Single changes to a minibinder against a DUF559 protein

The target is the DUF559 domain-containing protein from Acidipropionibacterium virtanenii.

Target sequence: MMRAHLAALGCPLPVLQFVLRDPDGRFVSRNDFGWPDWKVVAEYDGMGKYTTLLKPGETAADAIAREKAREADIRAQGYEFTRFMAQDLRKPEKAAARLMKLLRANGYRG

Starting binder sequence: MKVSEEEIEQIEGEFMLALMMGFFAGIDIKKFIEEFEELEKLREKNREEYYRALEKLKRKLEEEIRKRQ

Predicted starting complex, target first:
């Protein structure tokens, strides 16, 4: 049963432009939003990563593979990753529910 | 001033966060979504005005959230 009456508890504030590092201190990723207490990171991608992430000489398939590897690196650190798209701005309740589900699965109790 | 696609996506992401926070705070975010949809018509026509207007809308929502704290 969804706890809709708990909406007044508020979502915990993220760290903006959160830098994730491995146990050796090596850079893993920078994400728009991070909740390190619950090992969740998120990004907003309004245009889709293929139009803004292509490097010179890179195909769309190369960009997809590179981004999949980056997501795998994030998850290897025990982090959950979610992405918000432009259409989520029109249905923020669904995006909010998705985020809260991840936070709660990782120990958030609000 | 010229506004890059990266700056546009940054403010859109911040507005997305504010919408989710407002939803959890019990704010009726429908009017903010409706205003955003009207502003979105400017996104490709006047990126500077879109950025400024969206930043203002975001700050208005953030102020509403603070009033609920």
């Amino acid at each position: 049963m969804m706890r809709a009456h708990l909406a007044a508890l508020g979502c915990p504030l993220p760290v903006l432009q959160f830098v994730l590092r491995d146990p050796d201190g090596r850079f893993v990723s920078r994400n728009d939003f991070g909740w390190p207490d619950w090992k969740v990171v998120a990004e907003y991608d309004g245009m889709g990563k293929y139009t803004t992430l292509l490097k010179p000489g890179e195909t769309a398939a190369d960009a997809i593979a590179r981004e999949k590897a980056r997501e795998a690196d994030i998850r290897a650190q025990g982090y959950e990753f979610t992405r918000f798209m432009a259409q989520d701005l029109r249905k923020p309740e669904k995006a909010a529910a998705r985020l809260m589900k991840l936070l709660r699965a990782n120990g958030y109790r609000g | 001033m010229k506004v890059s696609e990266e700056e546009i996506e940054q403010i859109e992401g911040e507005f997305m966060l504010a919408l989710m926070m407002g939803f959890f705070a019990g704010i009726d975010i429908k009017k903010f979504i409706e205003e955003f949809e009207e502003l979105e018509k400017l996104r490709e026509k006047n990126r500077e005005e879109y950025y400024r207007a969206l930043e203002k809308l975001k700050r208005k929502l953030e102020e509403e959230i603070r009033k609920r704290q």

All structures and binding effects described here are inferred by computation, not observed in experiments.

The first round makes L17M in the binder's first helix, where Leu17 rests against the target's Pro14 and Phe33. Predicted binding is essentially unchanged, so the starting design remains the baseline. Methionine also reaches the target's Trp35 and Leu99, but the binder's Met16 loses Phe84 and Pro92, which may offset the gain.

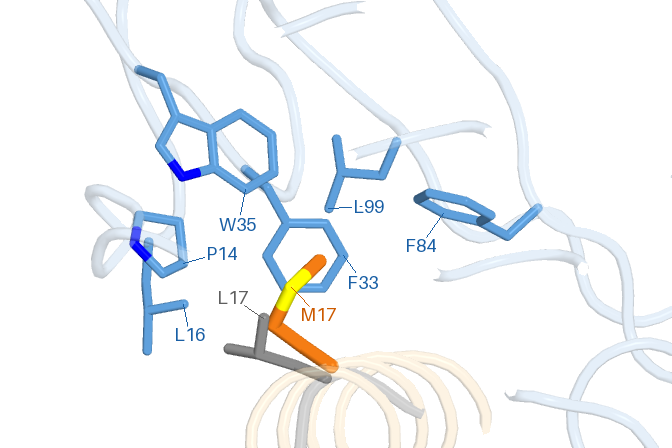
L17M near the target's Pro14, Phe33, Trp35 and Leu99, with the old side chain gray, the new one orange and target residues blue. In every panel, a dashed line is a polar contact in that particular model; the text counts only contacts that most of the models share.

Next comes G13Y, at a first-helix glycine that only grazes the target's Phe33 and Tyr44. Predicted affinity falls sharply, and the change is dropped. The variant cannot be placed on the target with confidence. The helix probably lies too close to the surface here to admit an aromatic ring.

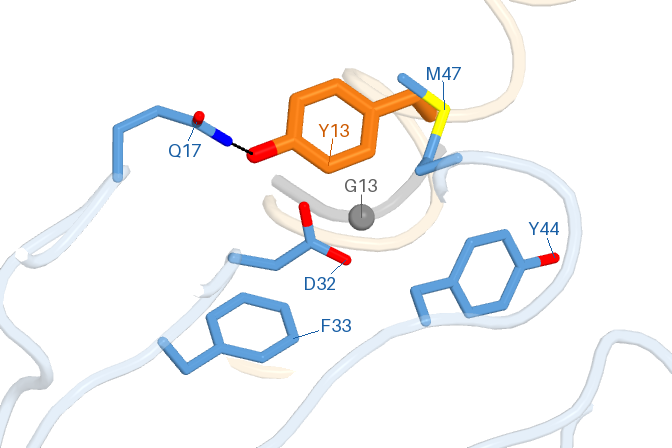
G13Y with the target's Asp32, Phe33, Tyr44 and Met47.

A25F enlarges a first-helix alanine that has no consistent contact with the target. The change is predicted to be harmful and is set aside. The ring finds no lasting partner, while the binder's Phe15 loses the target's Leu89 and Met16 loses Phe84. The extra bulk may shift how the helix sits.

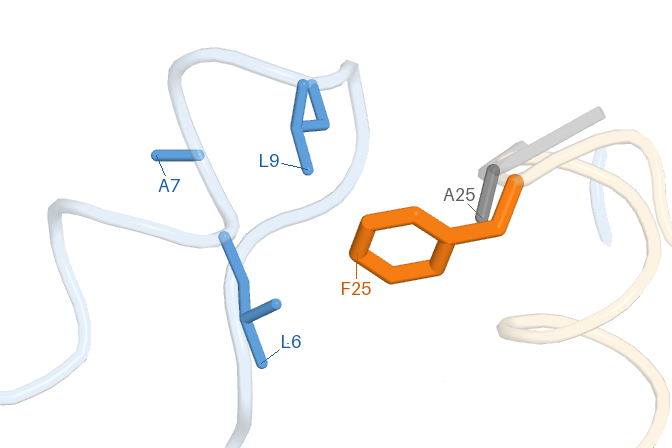
A25F with the target's Leu6, Ala7 and Leu9.

M20I alters a first-helix methionine that lies against the target's Phe84, Ala95, Ala96 and Leu99. This is predicted to strengthen binding, and the variant becomes the baseline. Isoleucine keeps only Phe84 and Ala96, and the binder's Phe15 and Ile29 lose their contacts with Leu89 and Pro92, so the contacts do not explain the gain. A compact, less flexible side chain may cost less to immobilize in this hydrophobic patch.

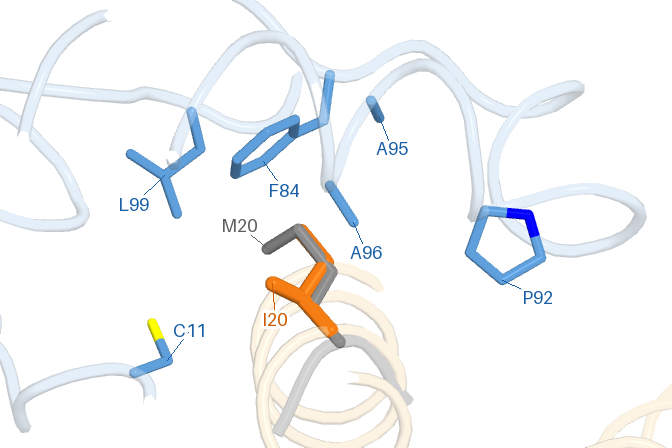
M20I among the target's Phe84, Ala95, Ala96 and Leu99.

One helical turn along, F24A removes a ring that touches the target's Gly10, Ala96 and Met100. Predicted binding is reduced, and the baseline stands. Alanine retains only Gly10. Although the binder's Met16 and Ile29 gain contacts, a methyl group seems too small to bridge the target's loop and the helix bearing Met100.

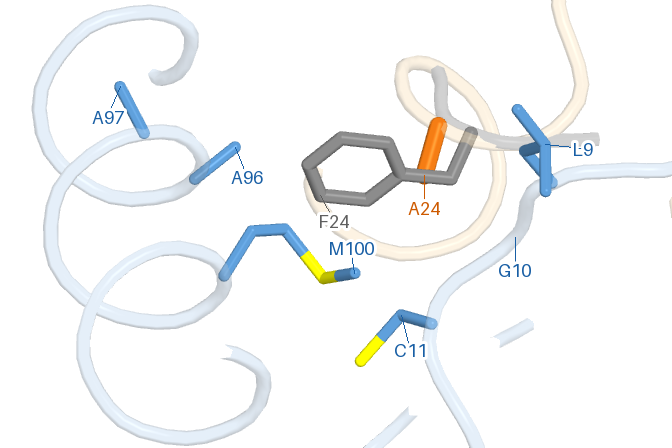
F24A with the target's Gly10, Ala96 and Met100.

E9A trims a first-helix glutamate that contacts the target's Tyr44 and Met47, hydrogen-bonds to the Met47 backbone and sits near the like-charged Asp45. The change is predicted to be harmless but brings no clear gain, so it is not kept. Alanine merely brushes Tyr44. Relief from charge repulsion may balance the lost interactions, or this edge may simply contribute little.

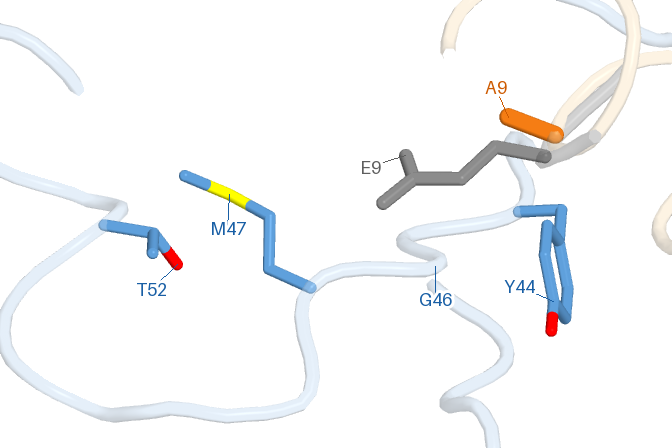
E9A with the target's Tyr44, Gly46 and Met47.

F24P returns to the binder phenylalanine that spans the target's Gly10, Ala96 and Met100. It is predicted to destabilize the complex severely and is discarded. No reliable binding arrangement emerges. Proline lacks the amide hydrogen needed for helical hydrogen bonding, so it probably distorts the helix that carries much of the interface.

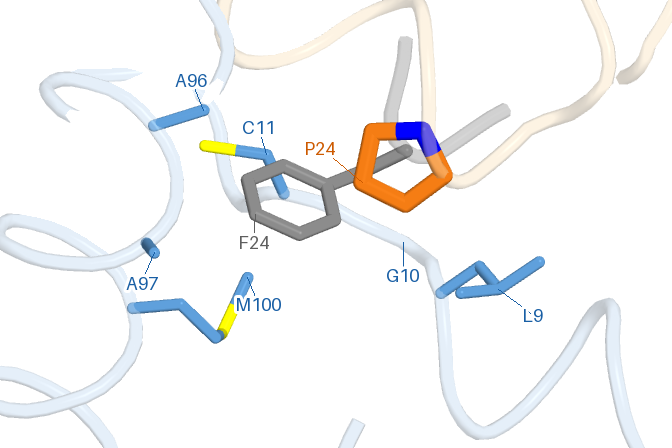
F24P laid onto the earlier design's pose, with the target's Gly10, Ala96 and Met100.

L17V shortens the binder leucine that, in this baseline, meets the target's Pro14, Phe33 and Trp35. Predicted affinity holds about level, and leucine stays. Valine keeps Pro14 and Phe33 but falls short of Trp35. Taken with the methionine result, this suggests that the site accepts hydrophobic side chains of several lengths.

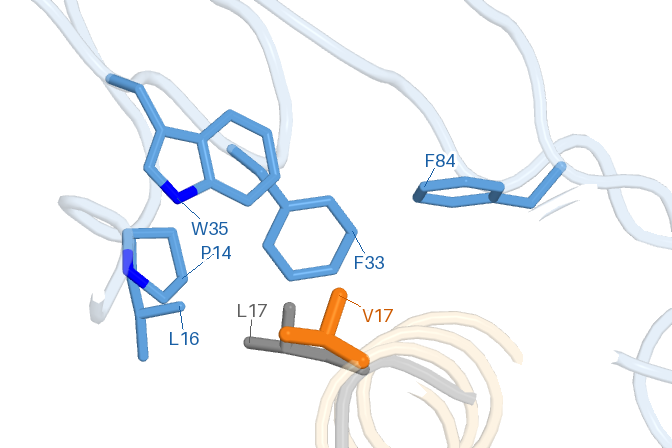
L17V with the target's Pro14, Phe33 and Trp35.

With F24V, the binder's ring against the target's Gly10, Ala96 and Met100 gives way to a small branched group. Predicted affinity rises, and the change joins M20I in the baseline. Valine keeps Gly10 and Met100 and trades Ala96 for Cys11. The binder's Phe15, Met16 and Ile20 pick up Leu89, Tyr44 and Ala95, respectively, though Glu9 and Glu12 lose hydrogen bonds. Valine plausibly fills space that alanine leaves empty and lets the helix settle better than phenylalanine does, without proline's backbone disruption.

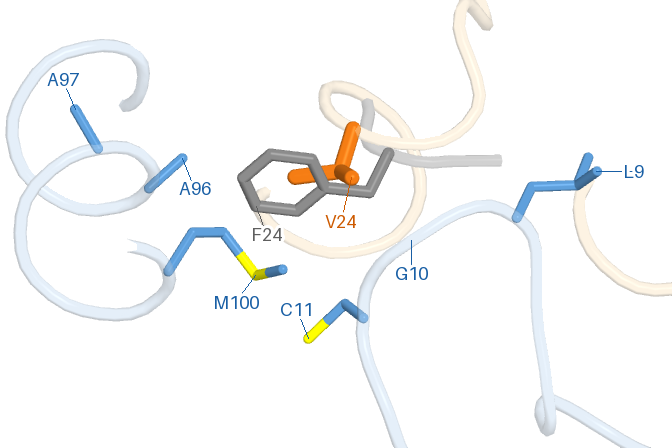
F24V with the target's Gly10, Cys11, Ala96 and Met100.

Q69V changes the binder's C-terminal residue, which leans on the target's His5 and hydrogen-bonds to its backbone. This is predicted to weaken binding, so glutamine is retained. Valine still touches His5, but its side chain cannot form hydrogen bonds, and the loss of that bond is the likely cost.

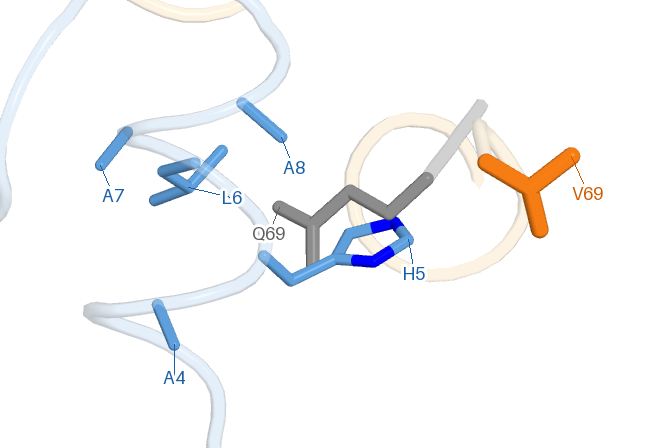
Q69V with the target's Ala4, His5 and Leu6.

In the binder's third helix, E62D shortens a glutamate that makes only glancing contact with the target's Leu6. The predicted effect is neutral, and the baseline is left alone. Aspartate preserves the charge and has no persistent target contact, suggesting that little depends on reaching Leu6.

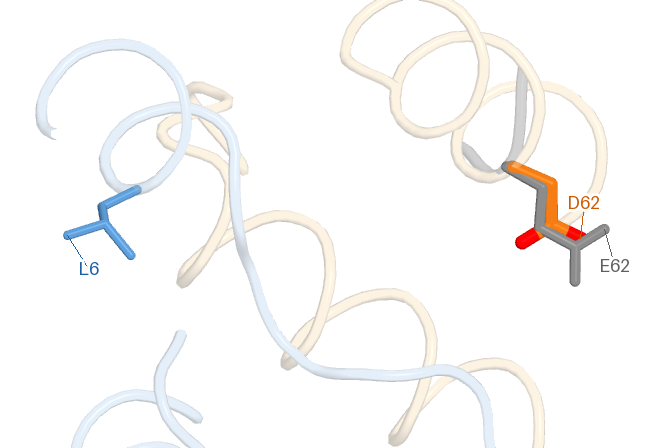
E62D with the target's Leu6.

F15L replaces a first-helix ring that sits against the target's Leu89. Predicted binding is about the same, and the change is not adopted. Leucine maintains the contact, and the binder's Glu12 regains its hydrogen bond to Tyr44 without evident benefit. Hydrophobic cover for Leu89 apparently need not be aromatic.

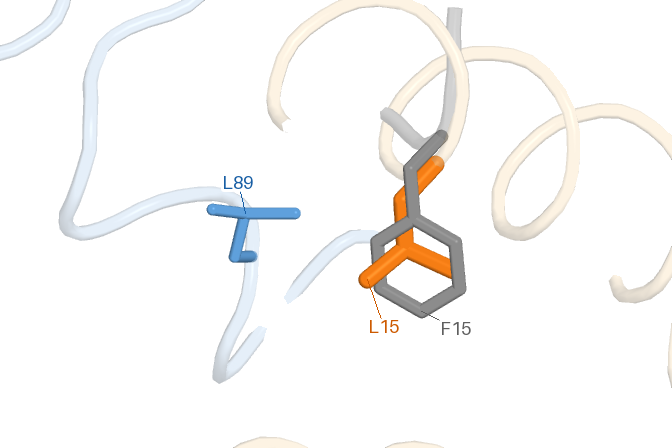
F15L with the target's Leu89.

M16L addresses the neighboring binder methionine, which contacts the target's Tyr44, Phe84, Asp88, Leu89 and Pro92. The change is predicted to stabilize the complex and enters the baseline alongside M20I/F24V. Leucine keeps all these partners except Pro92, while the binder's Glu9 now touches Tyr44 and Glu12 hydrogen-bonds to it. That bond also returned with F15L, to no clear advantage, so the likelier reason is that leucine fills this pocket with less flexibility to surrender.

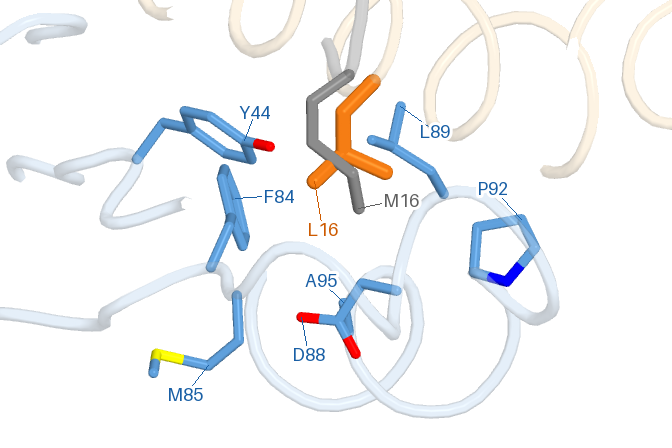
M16L among the target's Tyr44, Phe84, Asp88, Leu89 and Pro92.

L19V shortens a first-helix leucine lying across the target's Leu89 and Pro92. Predicted affinity falls, and the baseline keeps leucine. Valine touches both residues, but the binder's Glu9 loses Tyr44, Glu12 loses its hydrogen bond, and Ile33 loses Arg90. Leucine's reach may help seat both of the first two helices, and it also favors helix formation more than valine does.

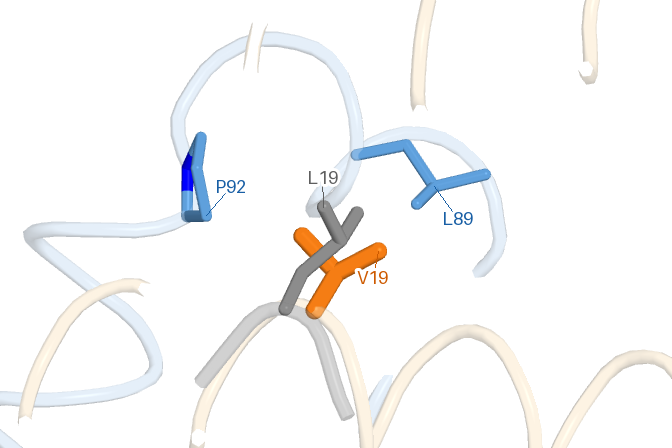
L19V with the target's Leu89 and Pro92.

F23Y adds a hydroxyl to a first-helix ring that rests on the target's Glu93 and Ala96. Predicted binding is effectively unchanged, so phenylalanine remains. Tyrosine has the same partners and forms no new hydrogen bond, suggesting that the shared ring does the work.

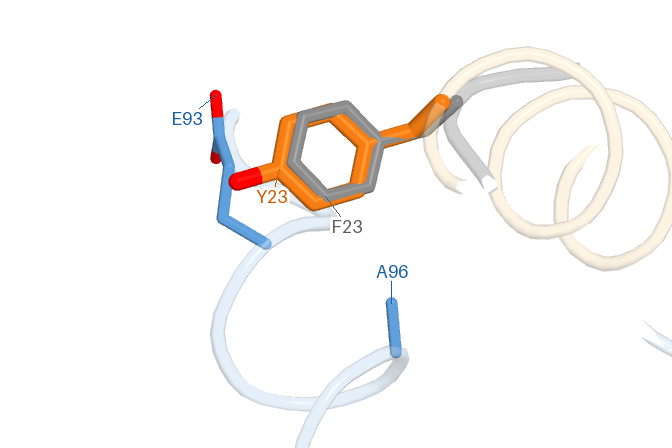
F23Y with the target's Glu93 and Ala96.

R43L removes a positive charge from the binder's second helix. Arg43 touched the target's Met47 in the starting design but has no stable contact in the baseline. The change is predicted to be harmless, though not helpful, and is passed over. Leucine does not engage the target either, and the binder's Glu9 moves from Tyr44 toward Gly46 and Asp45 with little apparent consequence.

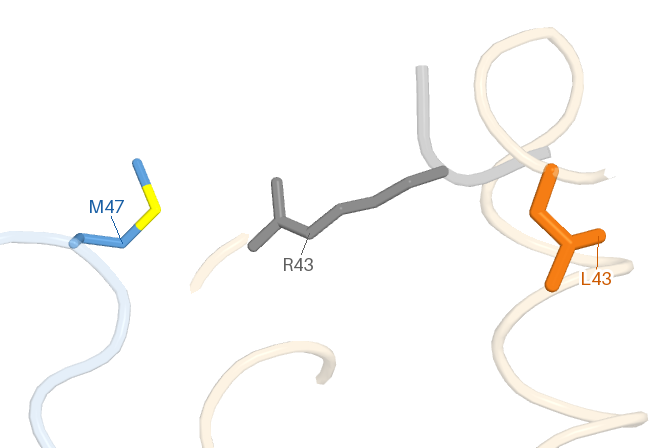
R43L with the target's Met47.

Also in the second helix, I33V takes a methyl group from an isoleucine that meets the target's Arg90 and Pro92. Predicted affinity hardly moves, and isoleucine is kept. Valine preserves both contacts, so the extra carbon seems dispensable.

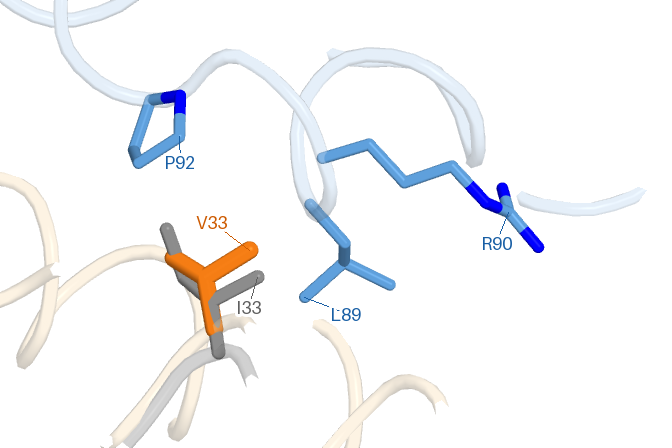
I33V with the target's Leu89, Arg90 and Pro92.

The best design overall is M16L/M20I/F24V. Its predicted binding is greatly improved over the start, and its interface is modelled with confidence.

Final binder sequence: MKVSEEEIEQIEGEFLLALIMGFVAGIDIKKFIEEFEELEKLREKNREEYYRALEKLKRKLEEEIRKRQ

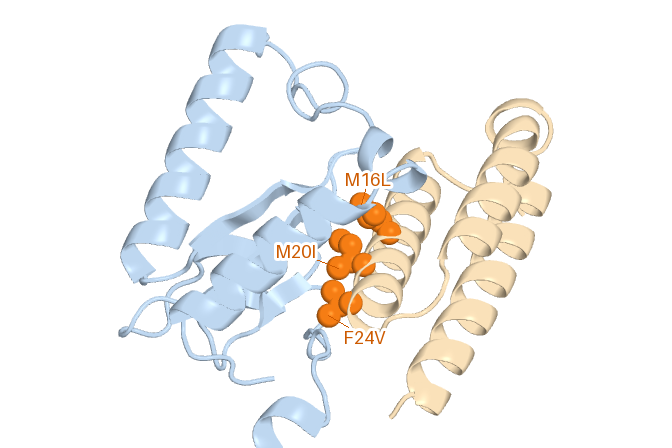
The final complex, with the target pale blue, the binder pale orange and the side chains that differ from the start as orange spheres.

For this target, the predictions favor compact, branched hydrophobic side chains along one face of the binder's first helix: Leu16 against the target's Tyr44, Phe84 and Leu89, Ile20 against Phe84, Ala95 and Ala96, and Val24 against Gly10, Cys11 and Met100. Flanking them, binder position 19 prefers leucine to valine, while positions 15 and 17 accept each hydrophobic alternative tried and position 23 takes phenylalanine or tyrosine.

The second helix covers the target's Leu89, Arg90 and Pro92 through Ile29, Phe36 and isoleucine or valine at 33. The binder's Glu37 and Glu40 form salt bridges with Arg90, although their importance is untested, and its Gln69 appears worth keeping for the hydrogen bond to His5. Binder positions 9, 43 and 62 look tolerant. The predictions argue against large rings at binder positions 13 and 25, and against alanine or, especially, proline at 24.